The target was a NifB/NifX family molybdenum-iron cluster-binding protein from Cetobacterium sp.

Target sequence: MKSLRIACPTNDGIILDSQFYGCKNFKVFVVENNKLVDTYLLTPPVYEHGKMPEFLVAEKINIVISGPIGEATLNFLKQHKVELFYGLEGVMVDLIRLYLIHDLKSIGEPYNHKNYKEYIK

Starting nanobody, numbered sequentially along the chain: EVQLVESGGGLVQPGRSLTLSCAASGFTISGESLGWYRQAPGKQRELVAAIDPFGTFYADSVKGRFTISRDNAKNSIYLQMNSLRPEDTALYYCARYVQLSAVGYKIYWGQGTQVTVSS

All structures and effects on binding described here came from computation, and none was measured in an experiment.

## Step 1: CDR2 and CDR3

A50D, G104K and Y105L together made a far poorer predicted binder, so the starting nanobody remained the working design. Binder Ala50 had rested against target Ile14, and binder Tyr105 against target Ile15 and Gly90, while binder Gly104 grazed target Glu89. The variant could not be placed reliably. A charge beside the nonpolar Ile14 may have been costly, but no substitution was isolated.

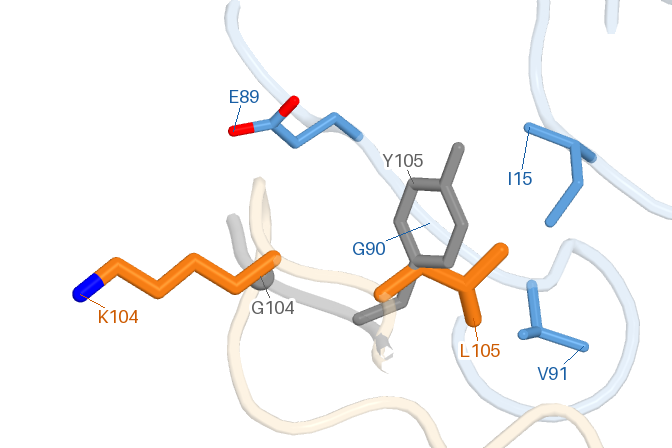
Y105L and G104K overlaid on the earlier pose, with old side chains gray, new ones orange, and target Ile15, Glu89, Gly90 and Val91 blue. Throughout, dashed lines are the polar contacts of just the one model drawn; some don't hold up in repeat predictions, and the text doesn't count them.

## Step 2: Three aromatics and Ala102

The combination of F54I, F57N, Y97E and A102P underperformed badly in silico and was dropped. It removed the binder rings covering target Leu36 and Thr39 (Phe54), the Asn11–Gly13 loop (Phe57), and Ile14 and Ile15 (Tyr97), and added a proline to CDR3. No dependable complex emerged, plausibly because so much nonpolar contact was disturbed at once.

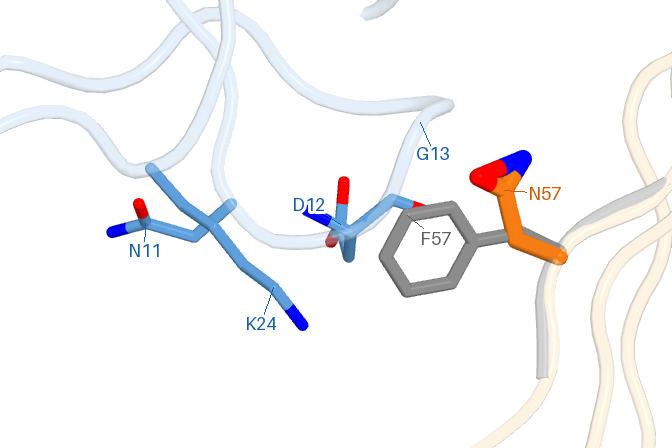
F57N overlaid on the earlier pose, beside target Asn11, Asp12, Gly13 and Lys24.

## Step 3: Position 57

F57W alone was predicted to be tolerated, with no gain, and was not kept. Like the phenylalanine, the tryptophan lay against target Asp12 and Gly13, but it gave up Asn11 and added no hydrogen bond.

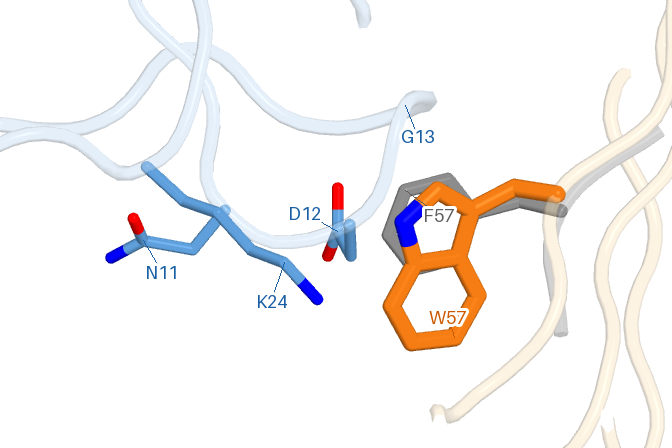
F57W with target Asn11, Asp12, Gly13 and Lys24.

## Step 4: Position 54 and CDR3

With F54I, Y97F, A102L and V103T, the nanobody was predicted to bind better and became the working design. Binder Ala102 had only skimmed the surface, whereas leucine settled against target Leu88, Lys105 and Ile107 and formed a backbone-to-backbone hydrogen bond with Glu89. Binder Phe97 retained target Ile14 and Ile15 and added Val91, while binder Ile54 and Thr103 kept their predecessors' partners.

Elsewhere, binder Gln99 gained target Leu95, and binder Ser33 and Asp52 lost target Ile14 and Val93, respectively. The leucine's longer nonpolar reach offered a plausible explanation, though the credit belonged to the set.

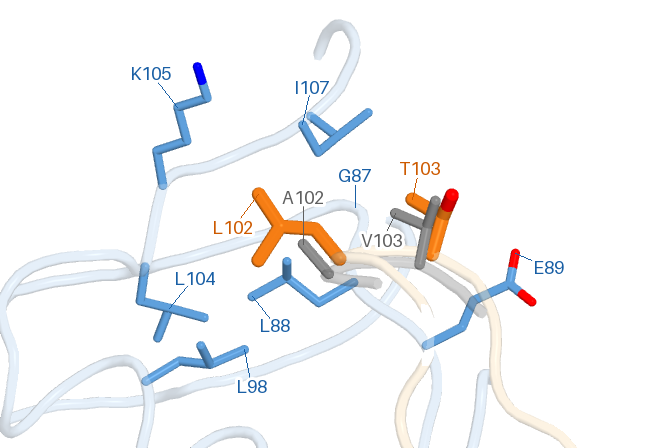
A102L and V103T among target Leu88, Glu89, Leu104, Lys105 and Ile107.

## Step 5: Position 57 in a new background

Applied to this working design, F57W outperformed it in silico and was carried forward. The tryptophan kept target Asp12 and Gly13, lost Leu41, and hydrogen-bonded to the Asp12 backbone. An indole has an NH donor that phenylalanine lacks. That bond had not formed in step 3, suggesting that the substitution's value depended on the rest of the binder.

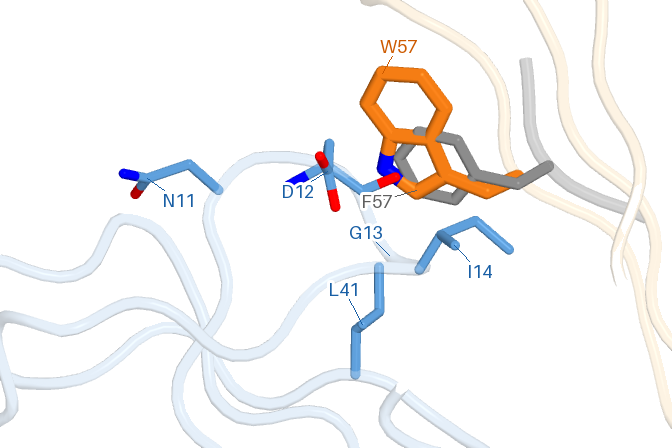
F57W beside target Asn11, Asp12, Gly13, Ile14 and Leu41.

## Step 6: Position 50 and CDR3

A50M, F97I, Q99G and G104A were jointly predicted to be highly damaging and were discarded. Binder Gln99 had hydrogen-bonded to the backbone of target Glu89 and Val91, and glycine has no side chain to do so. Binder positions 50 and 97, both against target Ile14, also changed shape. With the variant's placement uncertain, these remained only possible causes.

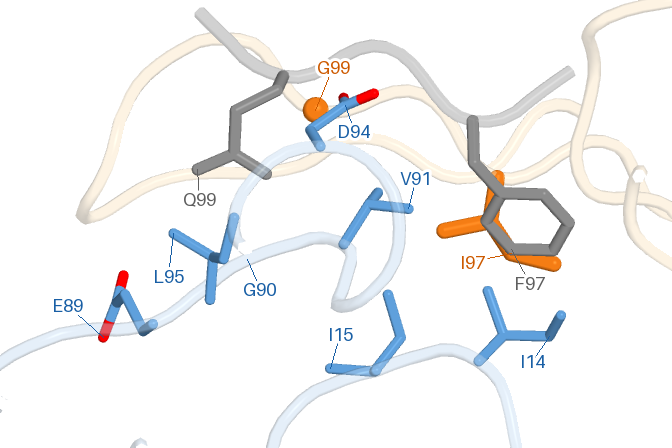
Q99G and F97I with target Ile14, Ile15, Glu89, Val91 and Asp94.

## Step 7: Across CDR2

P53A, I54V, G55S and W57F left predicted binding about level, and the working design stood. Binder Val54 held target Leu36 but lost Asp38 and Thr39, and binder Phe57 lacked the bond to target Asp12. Meanwhile, binder Ser55 gained a hydrogen bond to target Lys27, and binder Ala53 brushed target Arg97 as proline had. Gains and losses may have cancelled.

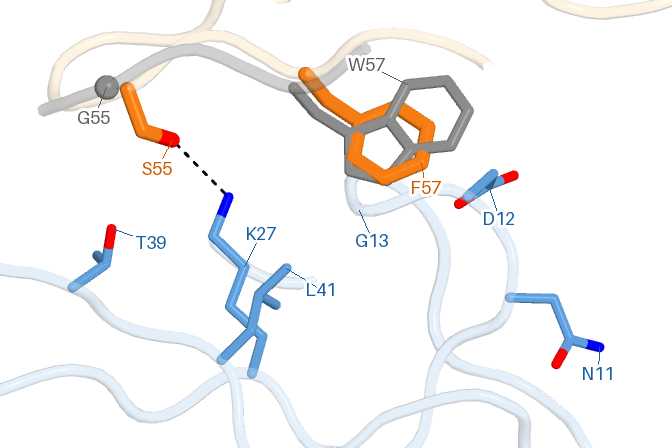
W57F and G55S near target Asp12, Gly13, Lys27 and Thr39.

## Step 8: Positions 53, 54, 99 and 102

A variant carrying P53W, I54H, Q99Y and L102D was predicted to bind far worse and was set aside. It had no trustworthy bound arrangement. Binder Leu102 had nestled among target Leu88, Leu104, Lys105 and Ile107, a largely nonpolar patch probably ill suited to aspartate. Replacing the binder's hydrogen-bonding Gln99 or enlarging CDR2 side chains could also have contributed.

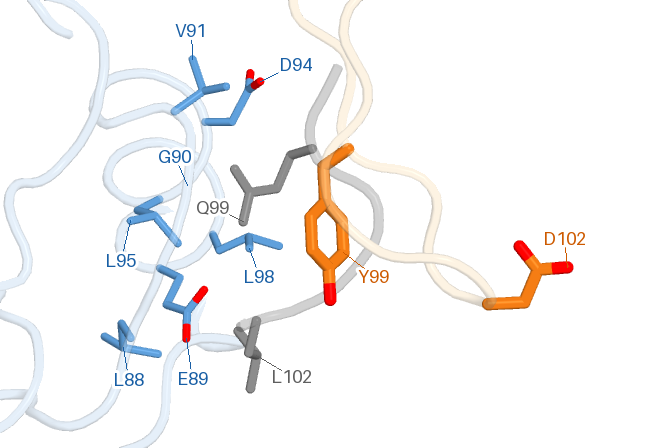
Q99Y and L102D superimposed on the earlier pose, with target Leu88, Glu89, Val91, Asp94 and Leu95.

## Step 9: Positions 53, 57 and 103

Together, P53A, W57Y and T103V were expected to hurt binding greatly and were not adopted. Binder Tyr57 only grazed target Gly13, losing the tryptophan's packing and its bond to Asp12. Binder positions 53 and 103 kept their contacts, so the visible loss lay at 57, although this step did not isolate it.

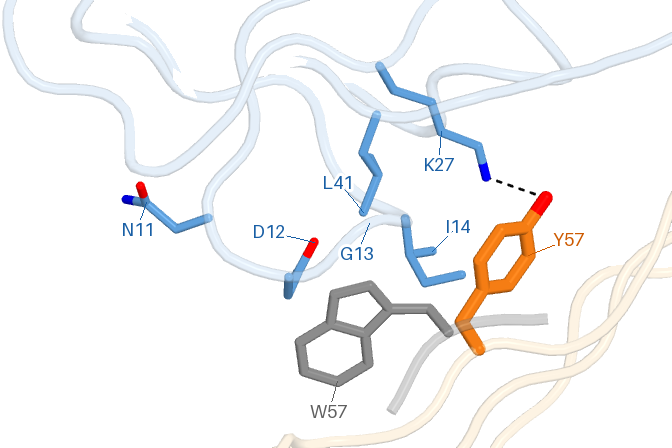
W57Y with target Asn11, Asp12, Gly13, Lys27 and Leu41.

## Step 10: Position 106

K106N made essentially no difference in silico, and lysine was retained. Neither side chain made lasting contact with the target. Binder Phe97 lost touch with target Val91 at no evident cost.

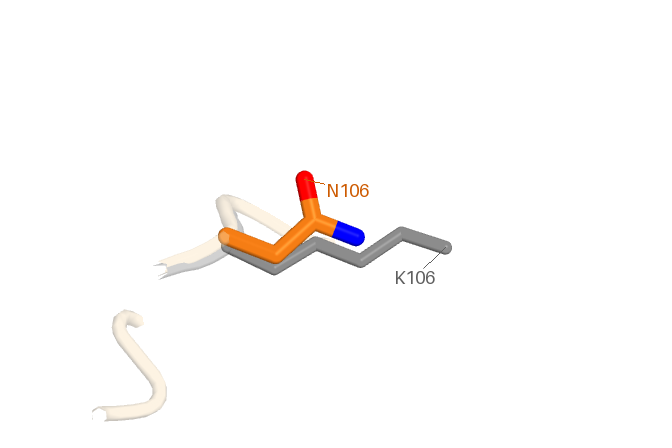
K106N, with no target residue near enough to draw.

## Step 11: Glutamine at 57

W57Q gave a poorer predicted binder, so tryptophan stayed. The glutamine made only glancing contact with target Gly13, Lys27 and Leu41, and the bond to Asp12 disappeared. Although glutamine can donate hydrogen bonds, its flexible chain apparently could not replace a broad ring against this loop.

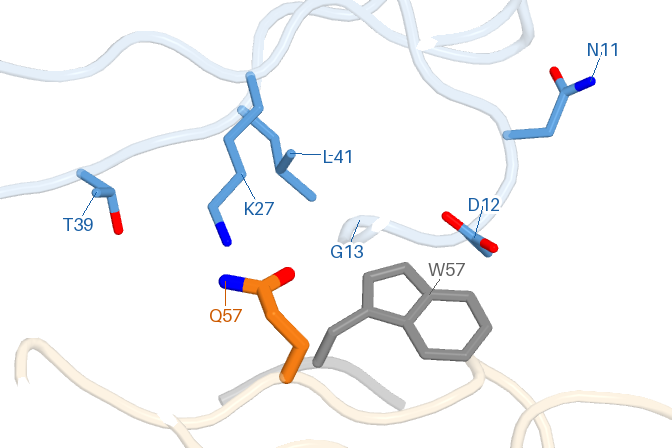
W57Q near target Asp12, Gly13, Lys27 and Leu41.

## Step 12: CDR2 and position 106

The set P53A, I54V, W57F and K106E underperformed the working design in silico and was dropped. Binder Val54 lost target Asp38, binder Phe57 lost the bond to target Asp12, and binder Glu106 found no steady partner. Step 7 had shared the first three substitutions and held level, suggesting that G55S had compensated there, that K106E was unfavorable here, or both.

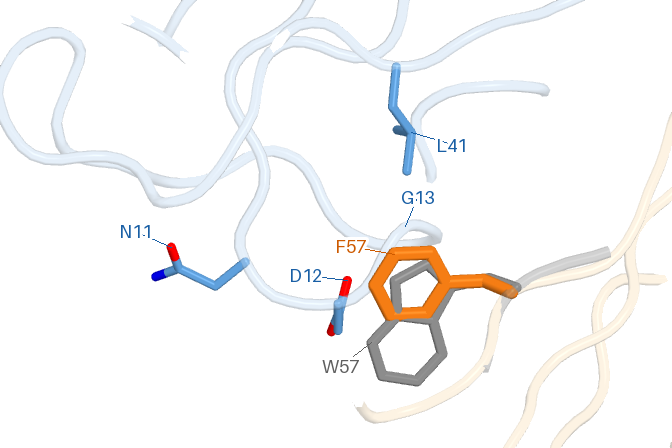
W57F beside target Asn11, Asp12, Gly13 and Leu41.

## Step 13: All three CDRs

Predicted binding fell steeply with S33H, W57P and S101D, and none was kept. Binder His33 gained packing against target Ile14 and Val93, but binder Pro57 left the target's Asp12–Gly13 loop, and binder Asp101 had no stable contact. Binder Gly31 also lost its backbone bond to target Arg97, and binder Leu47 its contact with target Asp12. These losses seemingly outweighed anything the histidine added.

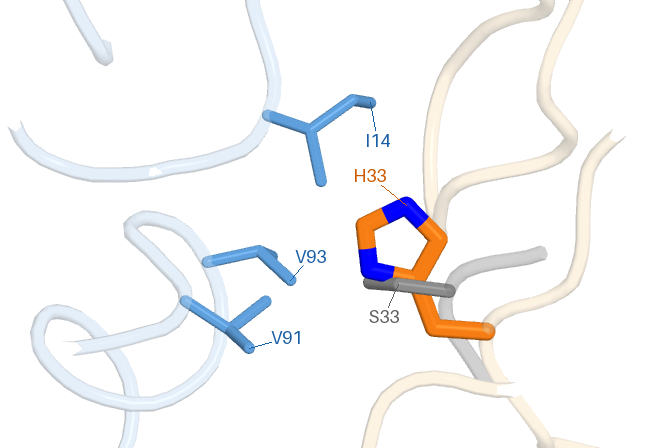
S33H with target Ile14, Val91 and Val93.

## Step 14: Position 97

On its own, F97N was predicted to be severely damaging, and phenylalanine remained. The asparagine still reached target Ile14 and Val91 but no longer Ile15. A small polar amide probably covered these branched hydrocarbon side chains poorly, and they could offer it no hydrogen bonds in return for displaced water.

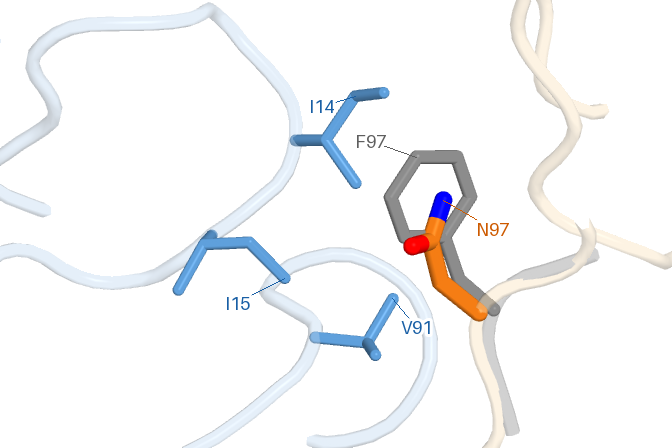
F97N against target Ile14, Ile15 and Val91.

## Step 15: Tyrosine at 57

The single substitution W57Y was predicted to bind worse and was not taken up. The tyrosine lay against target Asp12, Gly13 and Leu41, and hydrogen-bonded to the backbone of Asn11 instead of Asp12. These contacts did not readily explain the decline. It was milder than in step 9, hinting that the accompanying substitutions had mattered there.

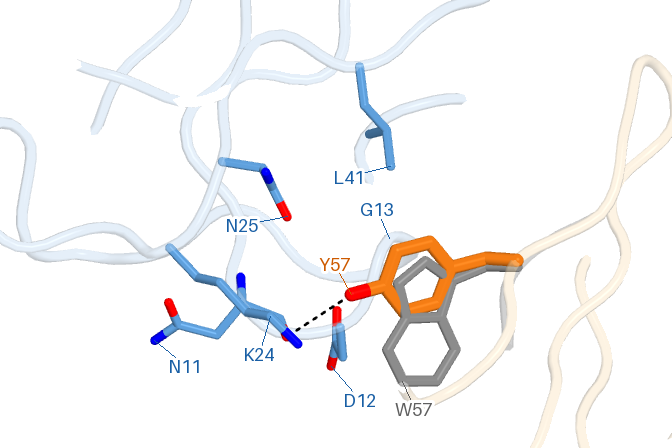
W57Y alongside target Asn11, Asp12, Gly13 and Leu41.

## Step 16: Position 54

I54N produced a much poorer predicted binder, leaving the working design unchanged. Binder Ile54 had lain along a target strand at Leu36, Asp38 and Thr39, and with asparagine the complex could no longer be modelled with confidence. Since the two side chains are broadly similar in size, nonpolar character was probably what counted.

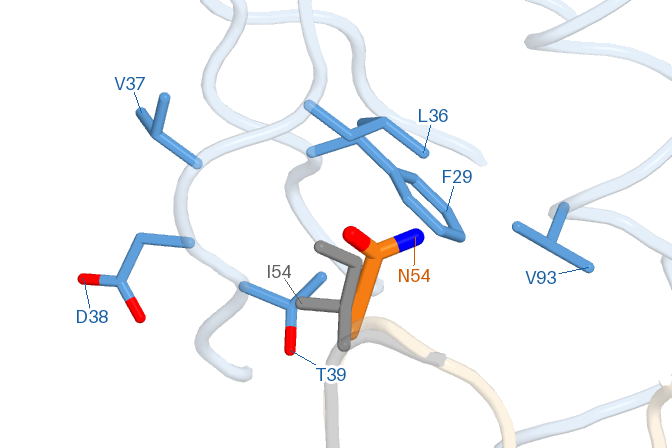
I54N overlaid on the earlier pose, near target Leu36, Val37, Asp38 and Thr39.

## Step 17: Position 99

Q99Y underperformed by a wide margin in silico and was discarded. The tyrosine leaned on target Asp94 and Leu98 but lost glutamine's hydrogen bonds to the Glu89 and Val91 backbone. Binder Phe97 and Leu102 also lost target Val91 and Leu104, respectively. New packing in CDR1 and CDR2 did not compensate, suggesting that the site favored an amide matched to the target backbone.

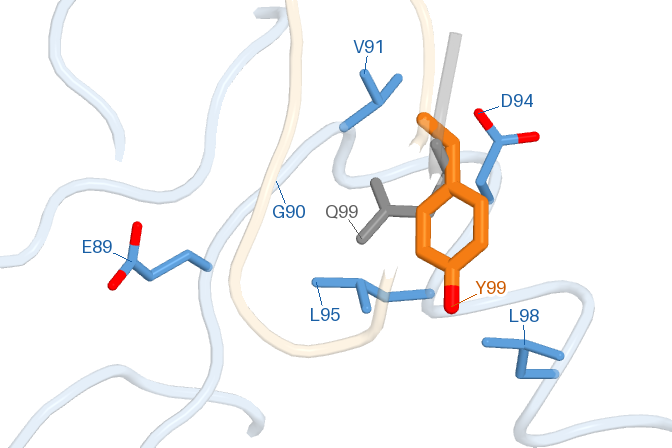
Q99Y among target Glu89, Gly90, Val91, Asp94, Leu95 and Leu98.

## Step 18: Position 52

D52S was expected to hurt binding severely, so aspartate was kept. Binder Asp52 had formed a salt bridge with target Lys27, whereas the short, neutral serine held no steady contact. The nanobody shifted, and its Ile54 lost target Asp38. The charge pair may therefore have helped position CDR2.

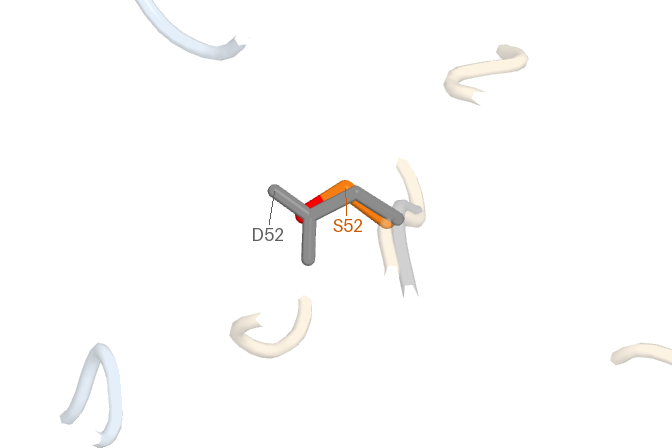
D52S with the old binder overlaid on the new pose and no target residue near enough to draw.

## Step 19: Three glycines

G31A, G55S and G104D were together predicted to be advantageous and entered the working design. Binder Ser55 hydrogen-bonded to target Lys27, as in step 7. Binder Ala31 preserved the backbone bond to target Arg97, binder Asp104 only brushed target Glu89, and binder Ile54 lost target Thr39. The serine's bond may have helped, as may stiffer loops with fewer glycines, but neither effect was isolated.

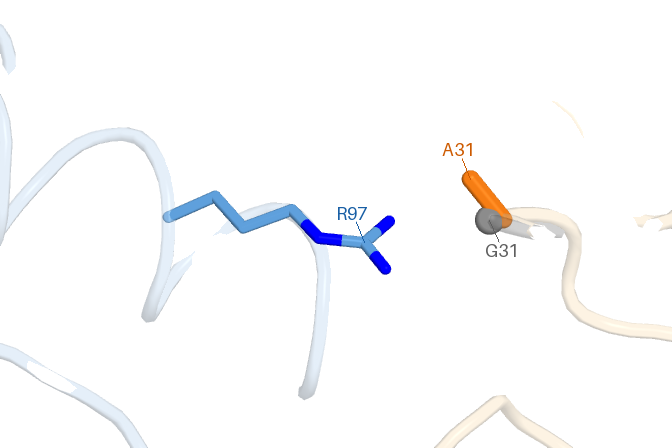
G31A beside target Arg97.

## The resulting design

The step 19 design was the best overall and was predicted to bind far better than the start. It carried G31A, F54I, G55S, F57W, Y97F, A102L, V103T and G104D.

Final sequence: EVQLVESGGGLVQPGRSLTLSCAASGFTISAESLGWYRQAPGKQRELVAAIDPISTWYADSVKGRFTISRDNAKNSIYLQMNSLRPEDTALYYCARFVQLSLTDYKIYWGQGTQVTVSS

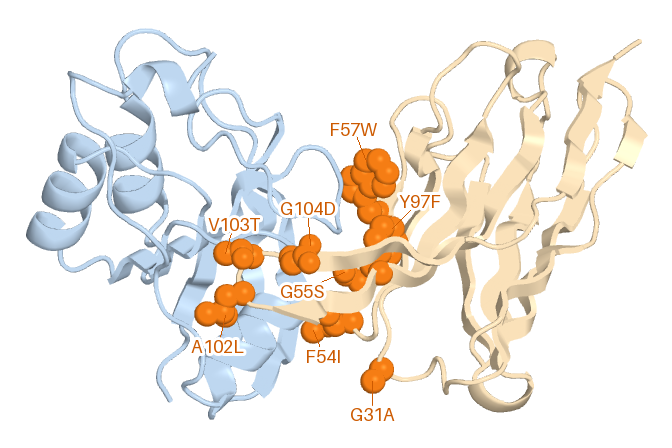
The whole final complex, with the target pale blue, the binder pale orange, and side chains that differ from the start as orange spheres.

## What the predictions favored

In CDR3, the predictions favored a nonpolar ring at binder position 97 over target Ile14, Ile15 and Val91, and glutamine at binder 99 to bond with the backbone of target Glu89 and Val91. Binder Leu102 on the target's Leu88–Leu104–Ile107 patch also appeared useful, as did binder Tyr105 on target Ile15, although neither position was varied alone.

In CDR2, they favored Asp52 paired with target Lys27, probably supported by binder Ser55, and a nonpolar side chain at binder 54 against target Leu36. Tryptophan did best at binder 57, over target Asp12 and Gly13, though its advantage depended on context and its hydrogen bond was absent from the final model.

The clearest changes to avoid for predicted binding were asparagine at binder 54 or 97, tyrosine at 99, and removal of the charge at 52, followed by glutamine or tyrosine in place of Trp57.